# Designing a minibinder against interleukin-1 receptor type 1

A valine on a loop of human interleukin-1 receptor type 1 offers a binder both a nonpolar side chain and a backbone open to hydrogen bonding. It lies in an Ig-like C2-type domain, near a run of acidic residues and a patch of aliphatic and aromatic ones. Our binder is a helical miniprotein of 80 residues. All structures here are computer models, and every outcome is predicted from them rather than measured.

Target sequence: PVIVSPANETMEVDLGSQIQLICNVTGQLSDIAYWKWNGSVIDEDDPVLGEDYYSVENPANKRRSTLITVLNISEIESRFYKHPFTCFAKNTHGIDAAYIQLI

Starting binder: NHSKSLFKGPAEQPLQRALLELIQDARVDALKVRYFARGQADALEASGGSKRLIRMLRRIERIAKEENLRLDRLARRVAA

Modelled complex:
Amino acid sequence: PVIVSPANETMEVDLGSQIQLICNVTGQLSDIAYWKWNGSVIDEDDPVLGEDYYSVENPANKRRSTLITVLNISEIESRFYKHPFTCFAKNTHGIDAAYIQLI
Amino acid sequence: NHSKSLFKGPAEQPLQRALLELIQDARVDALKVRYFARGQADALEASGGSKRLIRMLRRIERIAKEENLRLDRLARRVAA
Repeated sequence: PVIVSPANETMEVDLGSQIQLICNVTGQLSDIAYWKWNGSVIDEDDPVLGEDYYSVENPANKRRSTLITVLNISEIESRFYKHPFTCFAKNTHGIDAAYIQLI
Repeated sequence: NHSKSLFKGPAEQPLQRALLELIQDARVDALKVRYFARGQADALEASGGSKRLIRMLRRIERIAKEENLRLDRLARRVAA
């Protein structure tokens, strides 16, 4: 699968703000997209990082689908600047990754 | 919190990293099962599909969520 966005970028955010990190992937129904931070897969029920949103669109006359995973961060903390938030897109044949570094 | 670390020496650190990688890989697999089951159940509800199938898919979704939470707790202990 291929990550359309983000594109290994930085994002200026204030401490205490609420933000969304959006990962947009072109892939197949059998693919997965997910977020990691500091080596850990983000649990969508993490109250500090907010709720994860995941959806798949698969146009009827196409072999490809759009996978979207949104990481909602309820309140930016100082530790969140120490490591990038990285989106991964994966299947049995390969993996793609793209990060957002908060500044 | 390093005061309760299971892996204290340089010889133990490669094992810690390997375990963490494996646990995180298992969490990705659980997310895949969870998201697939959720998506299929949602589509069936929207189209008026089998209630029995929807219930099984929601059960699969719940079990995958519980497994991911269990793996998260294990990863936190390994990393501590």

On the binder's first helix, Gln24 and Arg27 hydrogen-bond to the backbone of that valine, target Val41. Binder Val28, Lys32, Tyr35 and Phe36 cover the nonpolar patch, while Arg34, Arg38 and the second helix's Lys65 form salt bridges with the acidic run. Each trial mutates the best design so far, called the parent.

## Trial 1: Lys4Gly and Asn68Asp

Binder Lys4, in a loop, has no steady target contact, and Asn68, on the second helix, only grazes target Asp43. What happens with Lys4Gly and Asn68Asp?

The modelled interface deteriorates sharply, with no reliable binding pose. The new aspartate may repel Asp43, and both mutations make the binder more negative against an acidic site, but their effects cannot be separated.

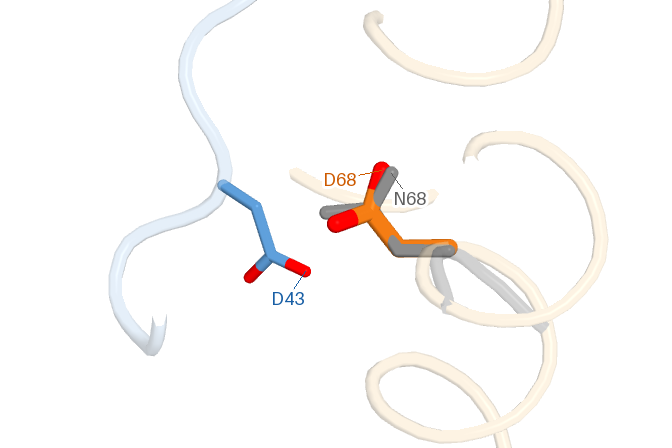
Asn68Asp near target Asp43, overlaid on the parent's pose, with the old side chain gray, the new one orange and the target blue. Only one of the repeated predictions is pictured each time, with dashes for its possible hydrogen bonds; the text counts only contacts that most of the models share.

## Trial 2: Arg27Tyr and Phe36Met

Binder Arg27 holds target Val41, and Phe36 rests against target Leu29. How do Arg27Tyr and Phe36Met fare?

The modelled interface deteriorates. Tyr27 still touches Val41 and hydrogen-bonds to target Asp43, but neither it nor Gln24 bonds to the Val41 backbone. Met36 only brushes target Leu29 and Ser30. Lost hydrogen bonds and thinner packing may both contribute.

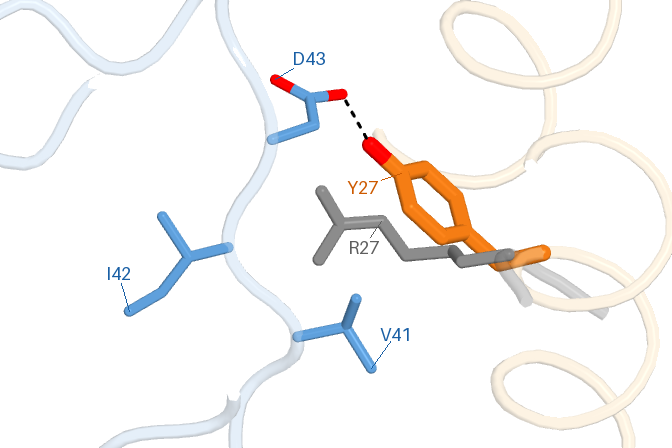
Arg27Tyr beside target Val41, Ile42 and Asp43.

## Trial 3: Tyr35Ser and Arg38Tyr

Binder Tyr35 lies against target Ile32 and Tyr54 and hydrogen-bonds to Asp52, while Arg38 pairs with target Glu44. What follows from Tyr35Ser with Arg38Tyr?

The modelled interface deteriorates greatly, and the binder cannot be placed with confidence. Serine is probably too small to replace the ring, and tyrosine cannot form a salt bridge. Either loss could be responsible.

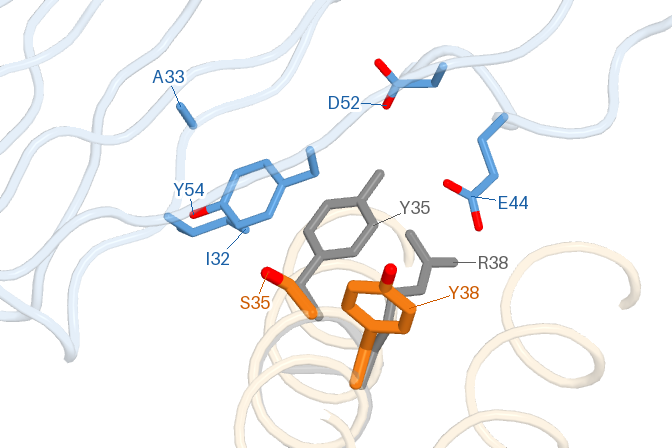
Tyr35Ser and Arg38Tyr overlaid on the parent's pose, near target Ile32, Glu44, Asp52 and Tyr54.

## Trial 4: Ala26Ser and Leu69Gln

Ala26, on the binder's first helix, makes no lasting target contact, and Leu69, on the second, skims target Asp43. What do Ala26Ser and Leu69Gln do?

The modelled interface improves, and both are carried forward. Ser26 still has no steady partner and Gln69 only grazes target Asp45, so contacts do not explain the gain. Perhaps glutamine suits the charged surroundings better than leucine.

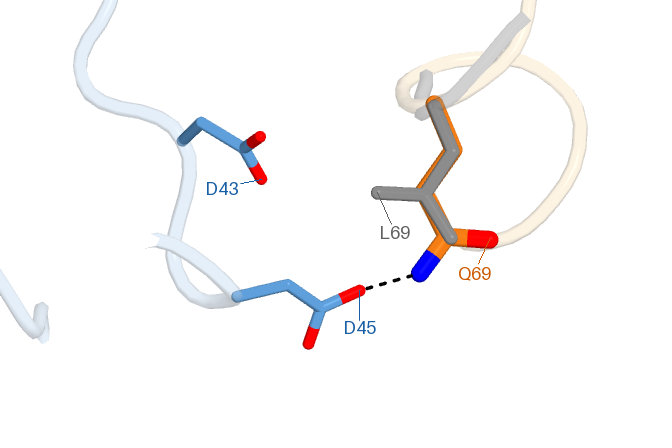
Leu69Gln near target Asp43 and Asp45.

## Trial 5: Asp72Lys

Further along the binder's second helix, Asp72 has no steady partner on the target. Does reversing its charge with Asp72Lys matter?

The modelled interface improves greatly, making this the new parent. Lys72 forms a salt bridge with target Asp43. Elsewhere, binder Lys32 gains contact with target Asp31, while Lys65 loses its bridge to target Asp45. The likely benefit is that a charge repelled by the acidic loop becomes one attracted to it.

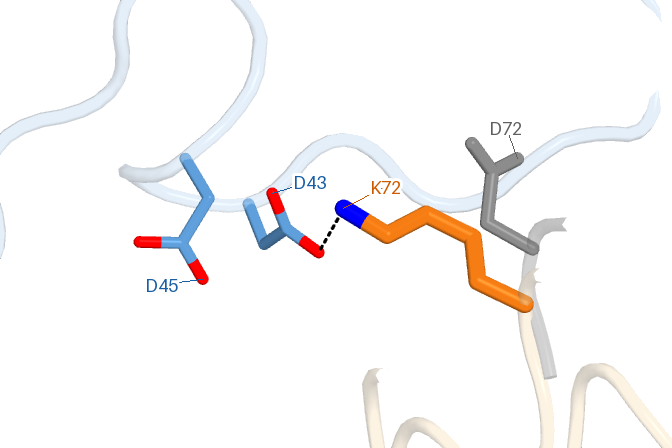
Asp72Lys with target Asp43 and Asp45.

## Trial 6: Gln24Thr and Val28Trp

Binder Gln24 lies along target Ser40 and Val41, bonding to the latter's backbone, and Val28 meets target Tyr34. What comes of Gln24Thr with Val28Trp?

The modelled interface deteriorates severely, leaving no dependable pose. Threonine may be too short to reach the backbone, or tryptophan too bulky for valine's place.

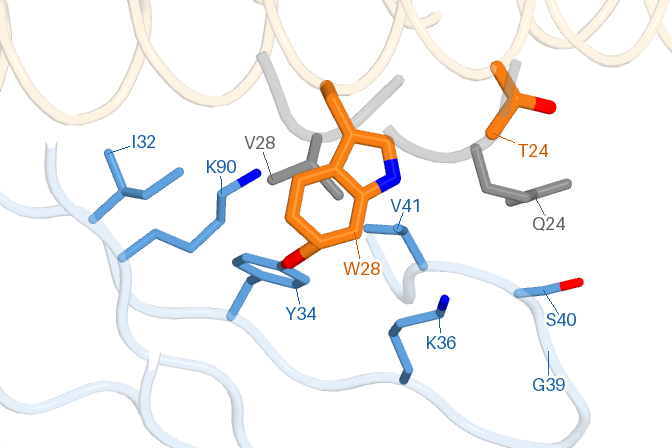
Gln24Thr and Val28Trp among target Ile32, Tyr34, Ser40 and Val41.

## Trial 7: Gln24Leu

Suppose only binder Gln24 changes, where it meets target Ser40 and Val41. How does Gln24Leu, similar in size but nonpolar, compare?

Here the modelled interface deteriorates steeply. Leu24 makes only glancing contact with target Lys36, Gly39 and Val41. Binder Arg27 loses its backbone bond too, and Leu31 and Lys32 lose contact with target Asp43 and Asp31, respectively. The glutamine's hydrogen bond seems to help seat this whole stretch of helix.

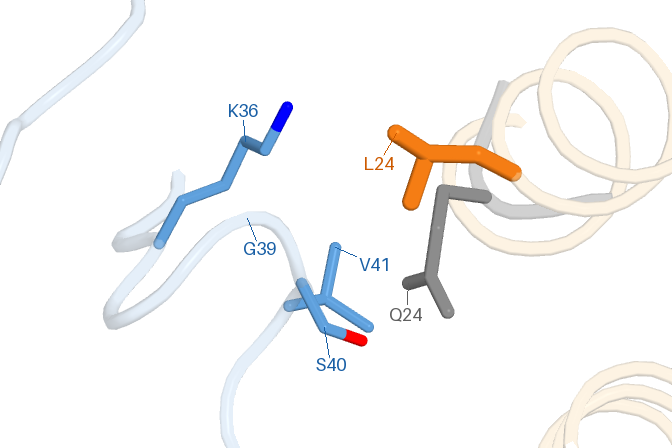
Gln24Leu facing target Lys36, Gly39, Ser40 and Val41.

## Trial 8: Lys32Gln and Tyr35Arg

In the current parent, Lys32 touches target Asp31 and Ile32, while Tyr35 sits against target Ile32 and Tyr53 and hydrogen-bonds to Glu51. Where do Lys32Gln and Tyr35Arg lead?

The modelled interface is about unchanged, so the parent stays. Gln32 touches Ile32 and bonds to the backbone of target Ser30. Arg35 keeps the tyrosine's packing partners, bonds to the backbone of target Ala33 and forms salt bridges with Glu44 and Glu51. These additions may merely offset the lost ring and the cost of shedding water.

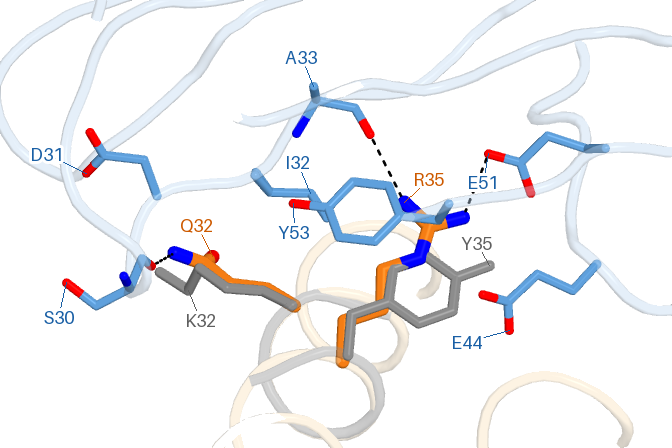
Lys32Gln and Tyr35Arg with target Ser30, Ile32, Ala33, Glu44, Glu51 and Tyr53.

## Trial 9: Arg27Ile

Binder Arg27 now pairs with target Asp43, besides touching Val41 and bonding to its backbone. What would you expect from Arg27Ile?

The modelled interface deteriorates by a wide margin. Ile27 retains only the packing against Val41, and binder Gln24 and Lys32 lose packing contacts. Nonpolar contact apparently cannot replace arginine's hydrogen bond and charge.

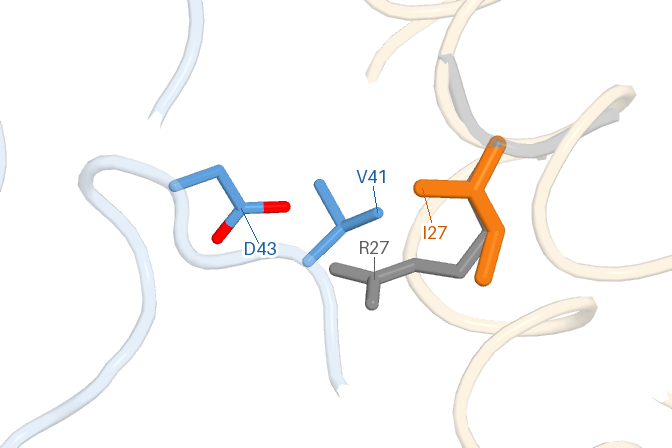
Arg27Ile beside target Val41 and Asp43.

## Trial 10: Arg34Val and Arg38Glu

Binder Arg34 forms salt bridges with target Glu44 and Asp45, and Arg38 with Glu44. What is the effect of Arg34Val with Arg38Glu?

The modelled interface deteriorates heavily, and no convincing pose emerges. Two positive charges vanish and a negative one arrives near Glu44, so repulsion is a plausible cause, though neither mutation is tested alone.

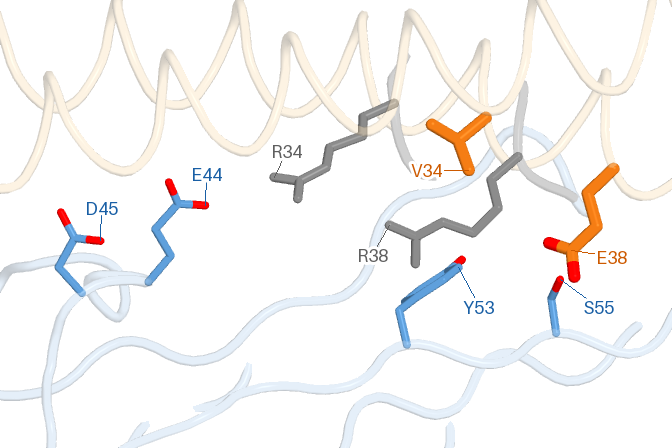
Arg34Val and Arg38Glu near target Glu44, Asp45, Tyr53 and Ser55.

## Trial 11: Lys32Gln and Arg34Met

Binder Lys32 contacts target Asp31 and Ile32, and Arg34 pairs with target Glu44 and Asp45. What if both become neutral, through Lys32Gln and Arg34Met?

The modelled interface improves, and both mutations join the parent. Gln32 again touches Ile32 and bonds to the backbone of target Ser30. Met34 hardly reaches Glu44, but binder Lys65 now bridges to both Glu44 and Asp45. The lysine may cover for the arginine while glutamine adds a bond, although neither mutation can be credited alone.

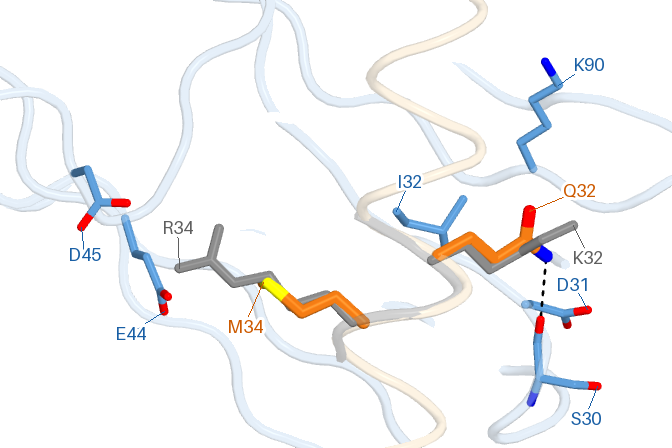
Lys32Gln and Arg34Met with target Ser30, Asp31, Ile32, Glu44 and Asp45.

## Trial 12: Arg27Lys and Leu31Ser

Binder Arg27 engages target Val41 and Asp43, and Leu31, a helical turn away, leans on Asp43. How does Arg27Lys with Leu31Ser turn out?

Although the charge is preserved, the modelled interface deteriorates drastically, with no trustworthy pose. Lysine may be unable to bond to both partners as arginine's broad guanidinium group does, or serine may leave a gap.

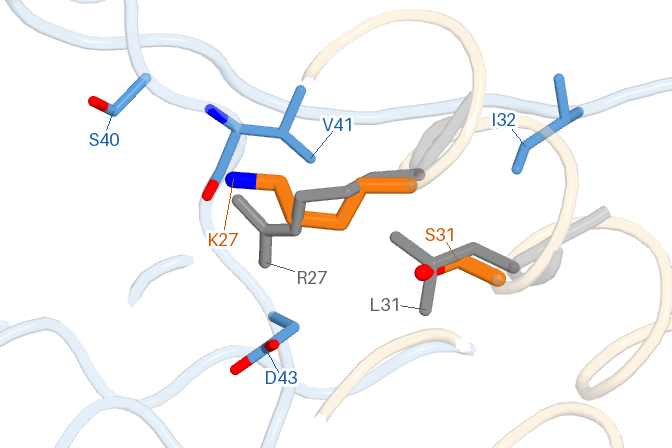
Arg27Lys and Leu31Ser overlaid on the parent's pose, near target Ile32, Ser40, Val41 and Asp43.

## Trial 13: Phe36Trp

Binder Phe36 covers target Leu29 and Ser30. What does the larger ring of Phe36Trp bring?

The modelled interface holds about level, and phenylalanine stays. Trp36 rests on Ser30 but no longer on Leu29, suggesting that extra bulk finds no additional useful surface.

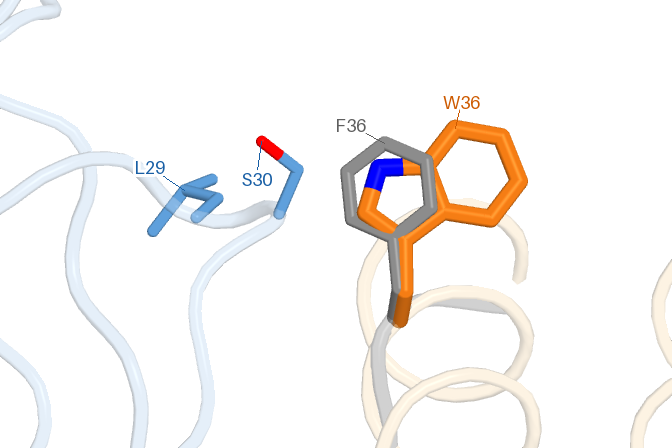
Phe36Trp beside target Leu29 and Ser30.

## Trial 14: Gln40Met

A turn further along the binder's first helix, Gln40 just brushes target Leu29. Does Gln40Met make a difference?

The modelled interface is much the same, and the parent is retained. Met40 does settle against Leu29, but this contact may be too peripheral to matter.

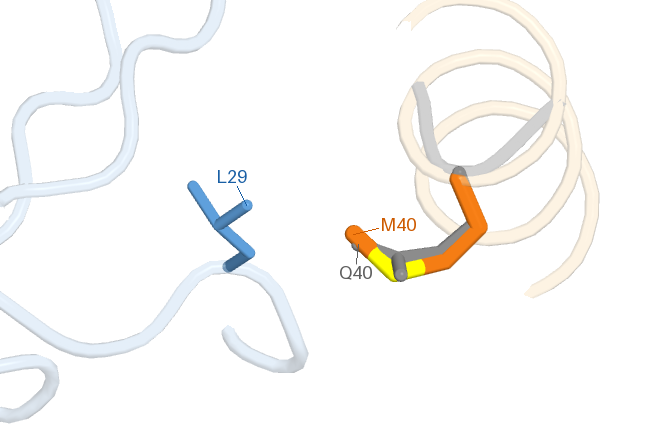
Gln40Met next to target Leu29.

## Trial 15: Arg27Met and Arg38Ala

Binder Arg27 bonds to target Val41 and Asp43, and Arg38 to target Glu44. What happens under Arg27Met and Arg38Ala?

The modelled interface deteriorates sharply, and the pose becomes uncertain. Neither new side chain can form a salt bridge, which probably costs the binder its hold on the acidic loop. Arg38's own share remains unknown.

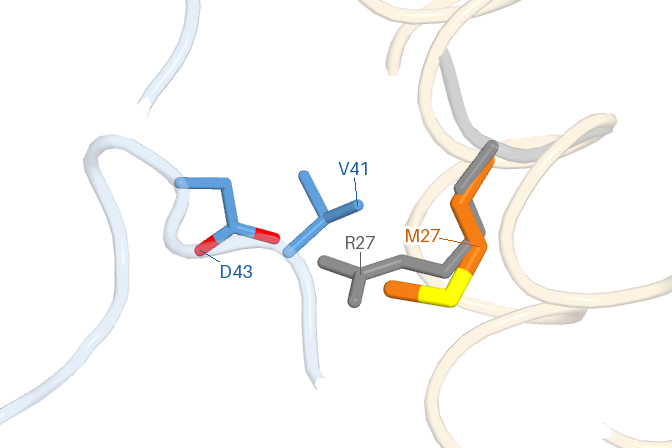
Arg27Met overlaid on the parent's pose, near target Val41 and Asp43.

## Trial 16: Gln24Asn and Arg27Ile

Binder Gln24 and Arg27 both bond to the backbone of target Val41. How do Gln24Asn, a shorter amide, and Arg27Ile fare together?

The modelled interface deteriorates greatly. Asn24 bonds to the backbone of target Gly39 instead, and Ile27 merely rests against Val41. Arg27Ile alone is very costly in trial 9, so it could account for the result without the shorter amide.

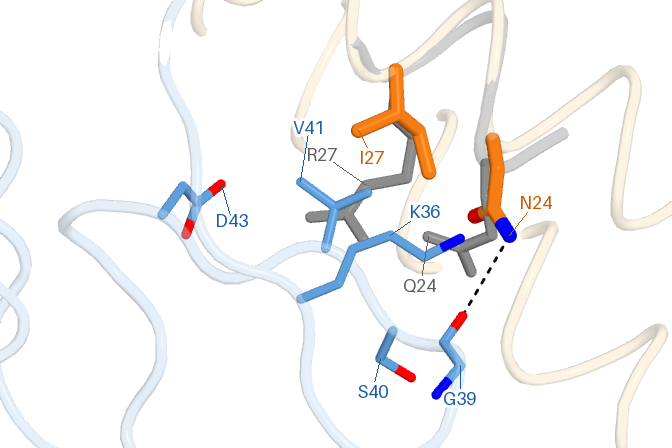
Gln24Asn and Arg27Ile with target Gly39, Ser40, Val41 and Asp43.

## What this target wants from a binder

The best design comes from trial 11 and carries Ala26Ser, Lys32Gln, Arg34Met, Leu69Gln and Asp72Lys. Its interface is confidently modelled and predicted to be far better than the starting one.

Final binder: NHSKSLFKGPAEQPLQRALLELIQDSRVDALQVMYFARGQADALEASGGSKRLIRMLRRIERIAKEENQRLKRLARRVAA

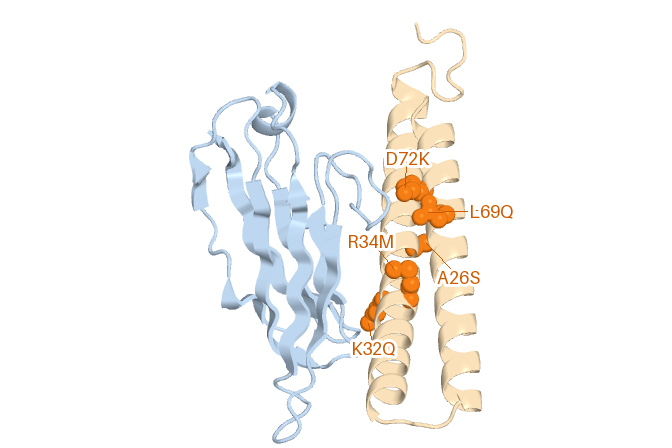
The final complex, with the target pale blue, the binder pale orange and side chains that differ from the start as orange spheres.

At target Val41, the predictions favor long side chains that hydrogen-bond to the backbone: binder Gln24 and Arg27, the latter also pairing with target Asp43. Every variant that replaces either fares worse, including a single mutation at each.

Across target Leu29, Ile32, Tyr34 and Tyr53, they favor a compact binder Val28, a Gln32 that also bonds to backbone, and large side chains at 35 and 36. Tyrosine and phenylalanine serve there, while arginine at 35, tested alongside Gln32, and tryptophan at 36 are tolerated.

Along target Asp43, Glu44 and Asp45, they favor positive or polar partners: binder Arg38, Lys65 and Lys72 for salt bridges, Asn68 and Gln69 for hydrogen bonds, with Leu31 adding packing. Asp72Lys is the clearest single gain, yet placement seems to matter, since the best design does without Arg34.

The predictions argue against nonpolar replacements at binder positions 24 and 27. Less certainly, because the evidence comes from paired mutations, they also discourage acids facing the acidic loop, great bulk at 28, and small side chains at 31 or 35.